The binder covered a mostly helical surface of a bacterial DNA-binding transcriptional regulator of the ArsR family, where aromatic and aliphatic side chains lay among acidic residues, with an arginine nearby.

Target sequence: MTDPLSAAAEPNRRRLLQLLASGPQSVTELAGQFPVTRSAISQHLLVLAEAGLVAAEKSGRQRFYRVVPDGLRRLQAEIDRFWTAELDLLVADADELHRAGAHPPPGDPDSHDPDSHDPHSQE

Starting minibinder, 63 residues: PSFEEVFRQMVEIMRRSPELARRLVRRLKRKGPSGREIIDGALDIYPDSPEVRELVRLLARYL

Backbone model:
């Protein structure tokens, strides 16, 4: 299954999701809104469908695509997790910088190790 | 929602130290195009969020 975050990262695929959020559209209608071939738009829609973000439906002789609500919820959860993880890393960086400022490293912190510093210089 | 709070906290932390903003940018660049596209995607998804706009503005200083 294609990862929803990766599938939605490409600019044309993001635009397709935005257009489909307003309601189902045919491949022809979607392709008319891009400066690329209908075949390229169909390929983008297949990637989004493989990621579970859109689904094809037949209505008469036309094929329509629509967003899959559970798929959009999962994509949003993945975006939230990505930025939450980045925040956690940023907080850890901030803690590291604060500790470095409160206990600035000496030029040579190991020159006077009170315990035996046994350098196993095997490599 | 909780994502708005995440972005608010990130902006607050990065405003306090340029080094923190530089570290975040370096990590995002290492994630390649998908990392940068995720930043752009956040603005597309939340176009009216002042927190996301400020985040993008701050990150742009170090790109």
């Amino acid at each position: 299954m294609t990862d929803p975050l990766s599938a939605a990262a490409e600019p044309n695929r993001r635009r397709l999701l935005q257009l489909l959020a307003s309601g189902p559209q045919s491949v022809t209608e979607l392709a008319g809104q891009f400066p690329v071939t209908r075949s390229a738009i169909s390929q983008h829609l297949l990637v989004l469908a493989e990621a579970g973000l859109v689904a094809a439906e037949k209505s008469g002789r036309q094929r329509f695509y629509r967003v899959v609500p559970d798929g959009l919820r999962r994509l949003q959860a993945e975006i939230d997790r990505f930025w939450t993880a980045e925040l956690d890393l940023l907080v850890a960086d901030a803690d590291e910088l604060h500790r470095a400022g409160a206990h600035p490293p000496p030029g040579d912190p190991d020159s006077h190790d009170p315990d035996s510093h046994d350098p196993h210089s095997q490599e | 929602p909780s994502f708005e709070e995440v972005f608010r906290q990130m902006v607050e932390i990065m405003r306090r130290s340029p080094e923190l903003a530089r570290r975040l940018v370096r990590r995002l660049k290492r994630k390649g195009p998908s990392g940068r596209e995720i930043i752009d995607g956040a603005l597309d998804i939340y176009p009216d969020s002042p927190e996301v706009r400020e985040l993008v503005r701050l990150l742009a200083r170090y790109l």

The binder met this surface mainly through the first three of its four helices. All structures and outcomes below were predicted by a model, not measured in a laboratory. Each variant was made from the running best and compared with it, and only improvements were carried forward.

## Position 23

R to L at position 23, in helix 2, scored below the starting design. The arginine had formed salt bridges with target D93 and E96 and touched L97. Leucine kept only a contact with D93, probably a poor exchange beside an acidic patch.

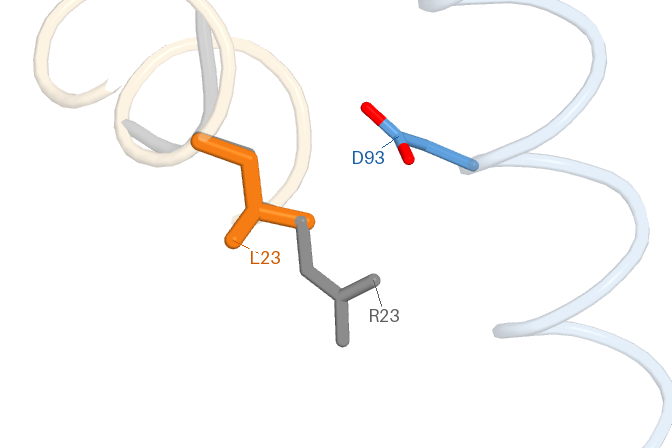
R to L at position 23 near target D93, with the old side chain gray, the new one orange and the target blue. In every panel, a dashed line is a polar contact in that particular model; the description keeps to bonds found in a majority of the models.

## Positions 23 and 24

R to F at position 23 with L to H at position 24 was disfavored by the calculation. Phenylalanine lay against target D93 but could not replace the salt bridges. Histidine touched target L90 instead of E86, and binder R27 lost its bridge to E86. Lost charge pairing along helix 2 was a plausible cause.

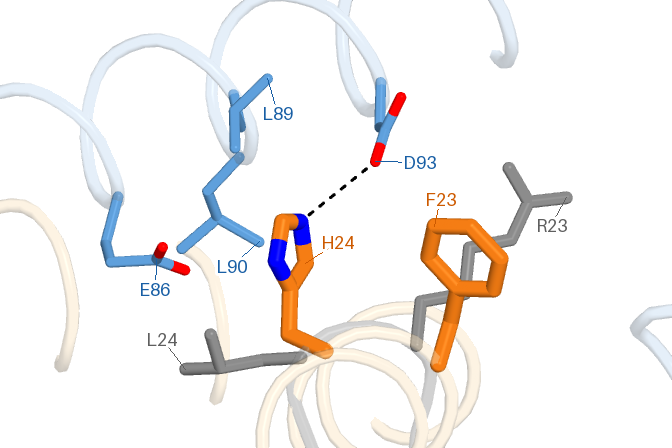
R to F at position 23 and L to H at position 24, with target E86, L89, L90 and D93.

## Position 3

F to M at position 3, in helix 1, was favored and gave a new running best. Phenylalanine had only grazed target D80, whereas methionine settled against it, perhaps because a flexible chain fitted more easily. Elsewhere, binder E37 shifted from target A9 to P11, and binder V6 and I38 lost contact with target W83 and L5, respectively.

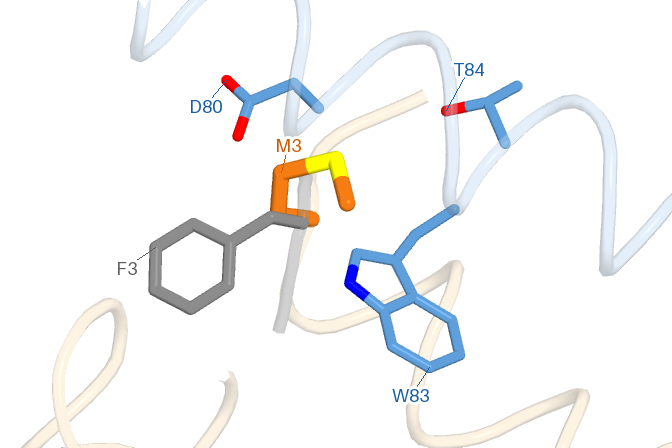
F to M at position 3, with target D80, W83 and T84.

## Position 45

I to F at position 45, in helix 3, scored above the running best and was kept. Isoleucine had rested on target I79, while the ring also reached A8 and R14. Binder D44 gained packing against target R14 as well. The larger side chain apparently spanned two target helices that isoleucine could not connect.

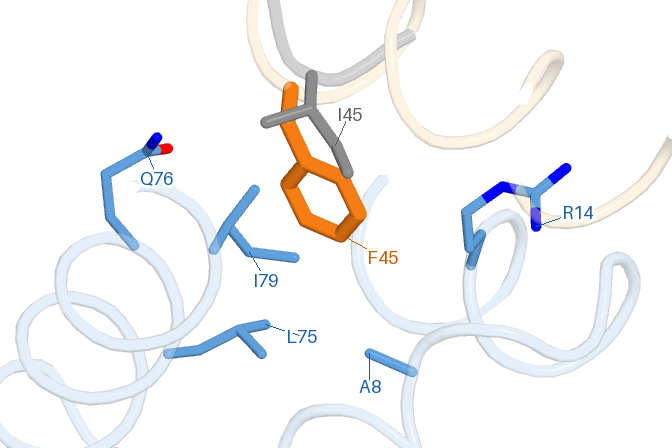
I to F at position 45, with target A8, R14, L75, Q76 and I79.

## Positions 7, 38 and 45

F to I at position 7, I to W at position 38 and F to T at position 45 together scored far below the running best. Binder I7 still met target W83, and the tryptophan added contacts with target L5, E78 and I79 and a backbone hydrogen bond to W83. Threonine, however, scarcely reached the target. Losing the ring at position 45 may have outweighed those gains, though no substitution was isolated.

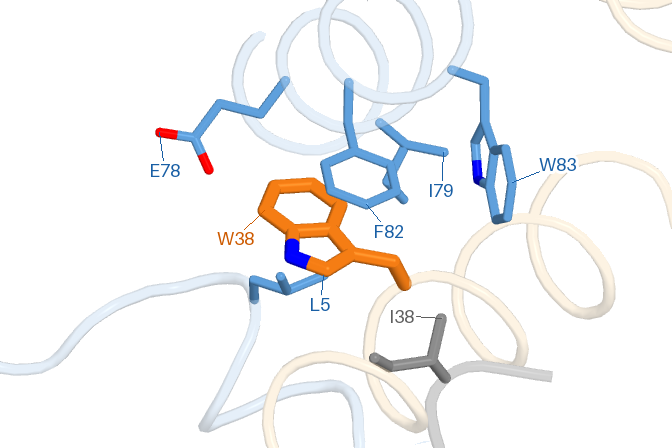
I to W at position 38, with target L5, E78, I79, F82 and W83.

## Positions 6 and 46

V to R at position 6 with Y to E at position 46 was expected to give a weaker binder. Arginine stayed on target L87 and added a hydrogen bond to T84. In the loop after helix 3, tyrosine had covered target I79 and W83 and hydrogen-bonded to D80. Glutamate kept the I79 contact but put a negative charge beside D80, which probably repelled it.

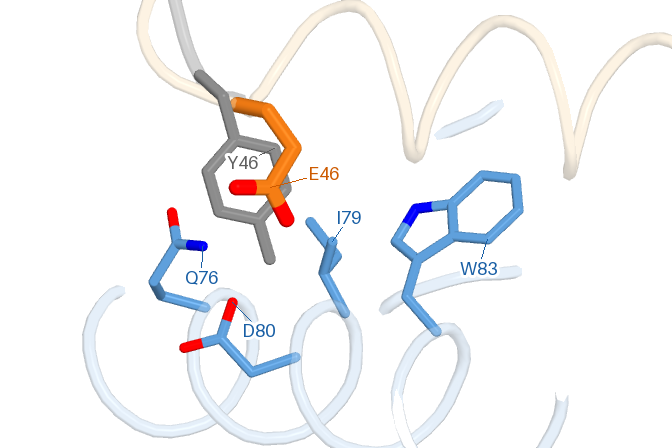
Y to E at position 46, with target Q76, I79, D80 and W83.

## Positions 3, 7 and 46

M to Y at position 3, F to K at position 7 and Y to K at position 46 were, in combination, strongly disfavored. Binder Y3 only brushed the target, and K7 set a charge against target W83 where a ring had been. Binder K46 formed a salt bridge with target D80 but left I79 and W83. A complementary charge seemed unable to repay the lost nonpolar packing.

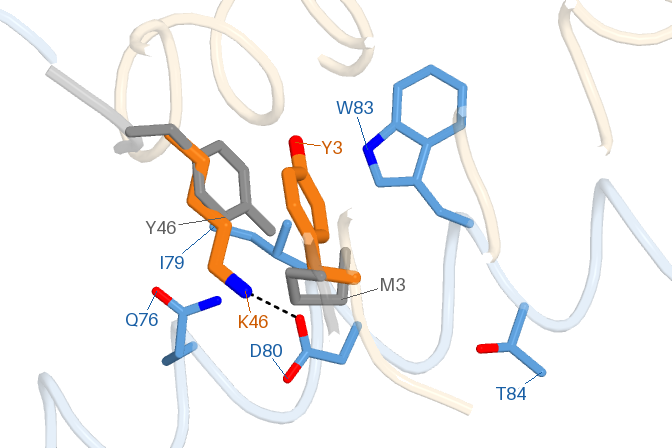
Y to K at position 46 and M to Y at position 3, with target Q76, I79, D80 and W83.

## Positions 7 and 19

With F to L at position 7 and E to R at position 19, the design was less likely to bind, by the model. Both positions kept their target partners, W83 and L97 respectively. Yet binder M10, R23 and I38 lost their respective contacts with target L90, L97 and W83, suggesting a looser fit overall.

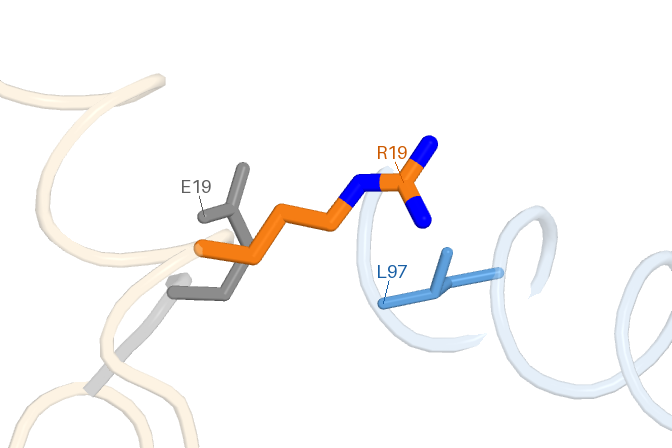
E to R at position 19, with target L97.

## Positions 3 and 46

M to H at position 3 with Y to N at position 46 scored far below the running best. Histidine gained a hydrogen bond to target D80, but asparagine made no lasting contact. It was presumably too short to supply either the tyrosine's packing or its hydrogen bonds, although the histidine may have shared the blame.

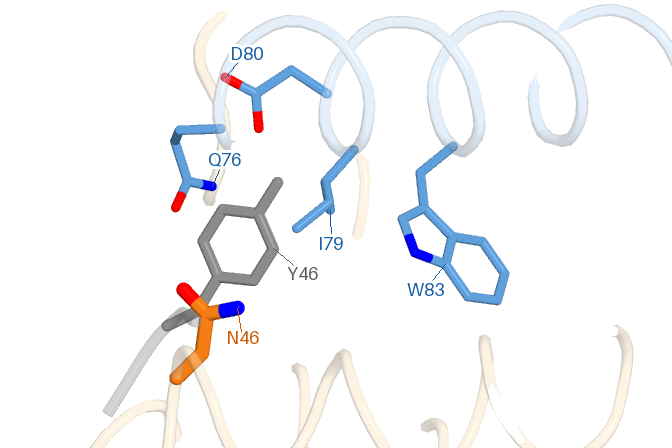
Y to N at position 46, with target Q76, I79, D80 and W83.

## Positions 3, 6 and 45

A variant with M to Q at position 3, V to K at position 6 and F to I at position 45 was disfavored. Glutamine stayed on target D80, and lysine added a hydrogen bond to T84. Isoleucine gave up target A8 and R14, while binder Y46 left target W83. Reversing the earlier gain at position 45 was the likeliest explanation.

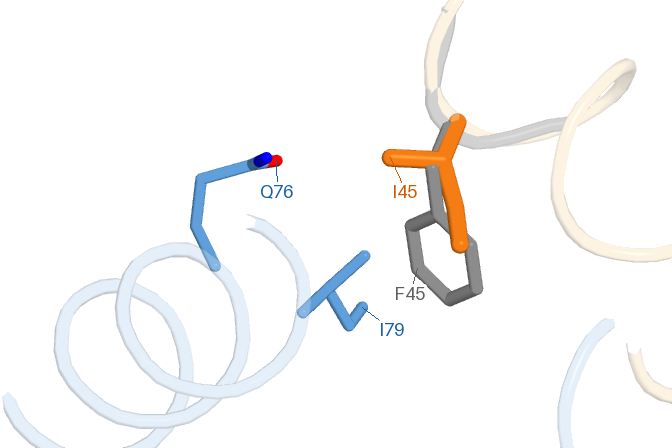
F to I at position 45, with target Q76 and I79.

## Positions 31 and 38

K to A at position 31 with I to V at position 38 scored about level with the running best and was not kept. Alanine lost the lysine's contact with target F82 and its salt bridge to E86, while valine still reached F82 and W83. That bridge therefore appeared dispensable.

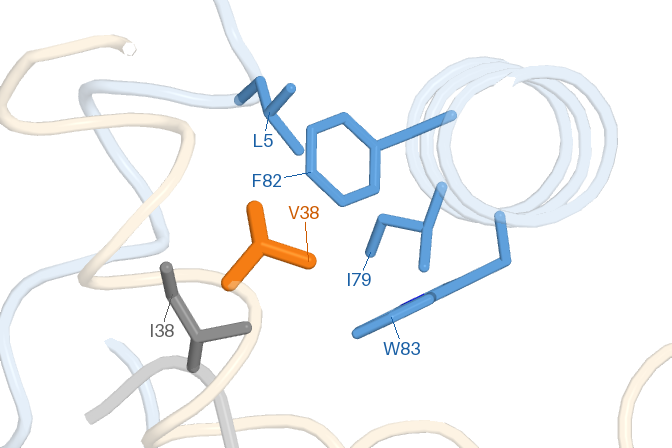
I to V at position 38, with target L5, I79, F82 and W83.

## Positions 34 and 38

S to M at position 34 and I to L at position 38 made the design more likely to bind, by the model, and both were carried forward. Serine had lacked a stable partner, whereas methionine reached target S6. Leucine kept target F82 and traded W83 for L5 and A9. The pair may have helped by extending helix 3's hold on the target's N-terminal helix.

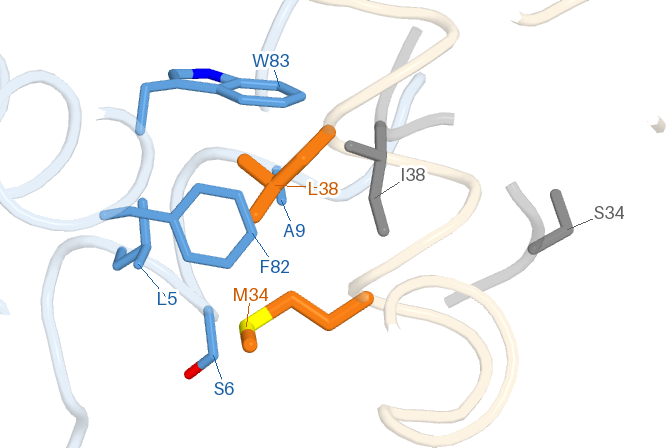
I to L at position 38 and S to M at position 34, with target L5, S6, A9, F82 and W83.

## Positions 38, 40 and 41

L to I at position 38, D to R at position 40 and G to L at position 41 were favored together, giving a new running best. Glycine had hardly met target R14, but leucine lay against A8, A9, R14 and I79. Isoleucine regained target W83. The arginine touched target R14 despite their like charges, and binder E37 gained a salt bridge to that residue, while binder K31 lost its bridge to target E86. Filling the space beside glycine plausibly helped, but its share could not be separated.

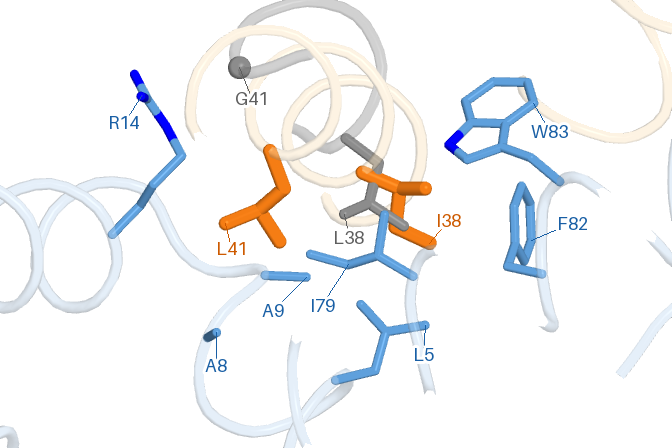
L to I at position 38 and G to L at position 41, with target L5, A8, A9, R14, I79, F82 and W83.

## Positions 7 and 27

F to I at position 7 with R to I at position 27 was expected to give a far weaker binder. The model could not place this variant reliably, so its contacts were unknown. The substitutions removed both a ring from target W83 and an arginine that had bridged target E86 and D93, and either loss could have mattered.

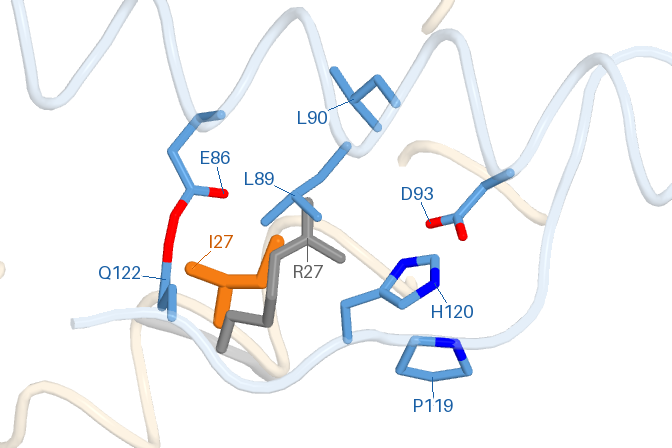
R to I at position 27, laid onto the earlier pose near target E86, L89, L90 and D93.

## Positions 6, 20 and 31

V to K at position 6, L to A at position 20 and K to Y at position 31 left the prediction about unchanged and were set aside. Lysine added a hydrogen bond to target T84, alanine still touched D93 and A94, and tyrosine kept the contact with F82. These positions seemed tolerant, although opposing effects could have cancelled.

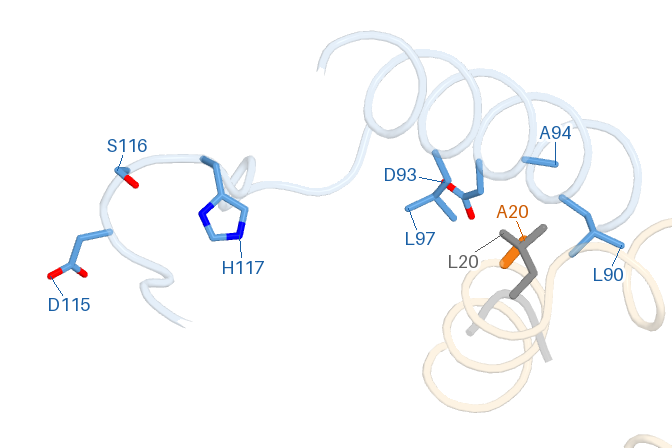
L to A at position 20, with target L90, D93, A94 and L97.

## Position 34

M to E at position 34 was neither favored nor disfavored, so methionine stayed. Glutamate still touched target A9 and replaced packing against S6 with a hydrogen bond, apparently an even trade.

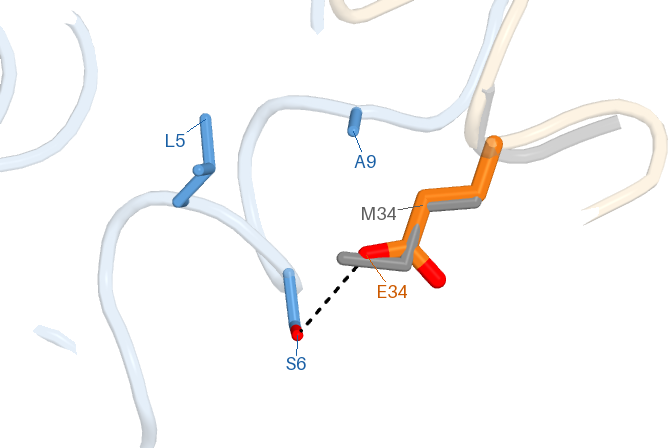
M to E at position 34, with target L5, S6 and A9.

## Position 24

L to I at position 24 scored about the same as the running best and was not adopted. Both isomers lay against target E86 and L90, suggesting that branching mattered little here. A new contact between binder L59 and target W83 brought no evident benefit.

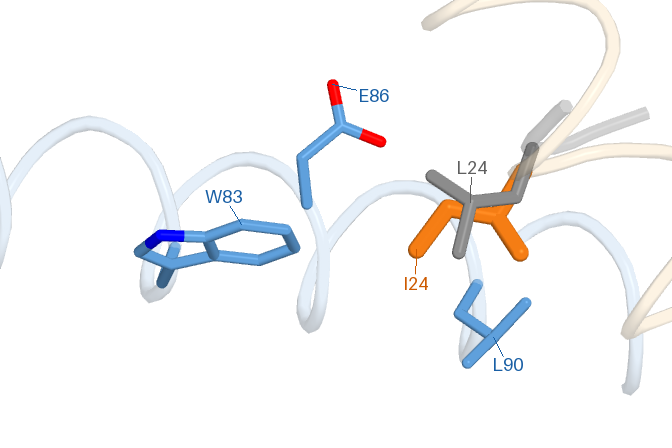
L to I at position 24, with target W83, E86 and L90.

## Position 19

E to K at position 19 left the design about as likely to bind, by the model, and glutamate was retained. Glutamate had no consistent partner in the running best, while lysine reached target L97. The indifference to charge reversal suggested a peripheral position.

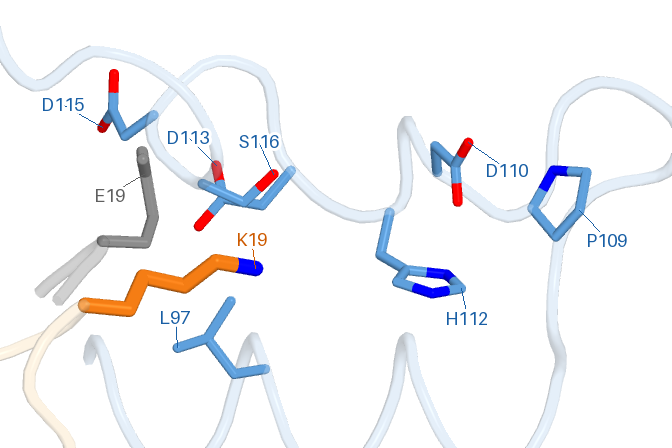
E to K at position 19, with target L97, D110, D113 and D115.

## What the predictions favored

The best design overall came from the variant at positions 38, 40 and 41, and it scored far above the start, with a confidently predicted interface. It carried M3, M34, R40, L41 and F45, with position 38 back at isoleucine.

Final sequence: PSMEEVFRQMVEIMRRSPELARRLVRRLKRKGPMGREIIRLALDFYPDSPEVRELVRLLARYL

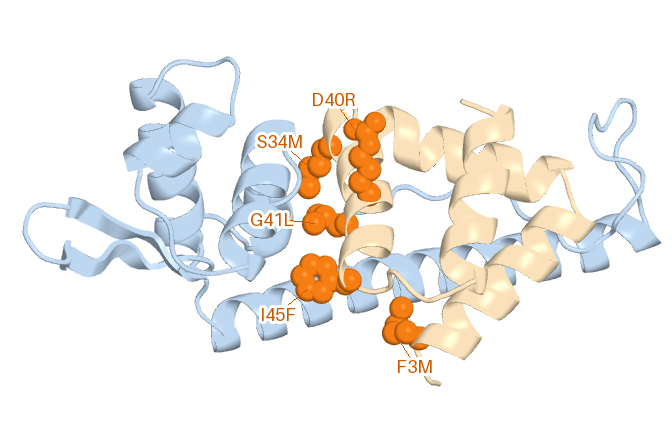
The final complex, with the target pale blue, the binder pale orange and side chains that differ from the start as orange spheres.

The predictions favored nonpolar cover for target F82, W83, L87 and L90, supplied by binder residues including F7, M10, L28, I38 and I39. Methionine was preferred to phenylalanine at position 3, and phenylalanine to isoleucine at position 45. In the final pose, binder L41 spanned target A8, A9, R14 and I79, while binder F45 lay on target L75, Q76 and I79. Around this core, the favored designs kept Y46, which hydrogen-bonded to target Q76 and D80 in the final pose, and arginines at positions 23 and 27 facing the acidic patch of target E86 and D93.

The calculation argued against nonpolar replacements for those arginines, charged or short residues at position 46, and loss of the rings at positions 7 and 45, though much of that evidence came from combined substitutions. Binder positions 19, 20, 31 and 34 appeared to leave more room for variation.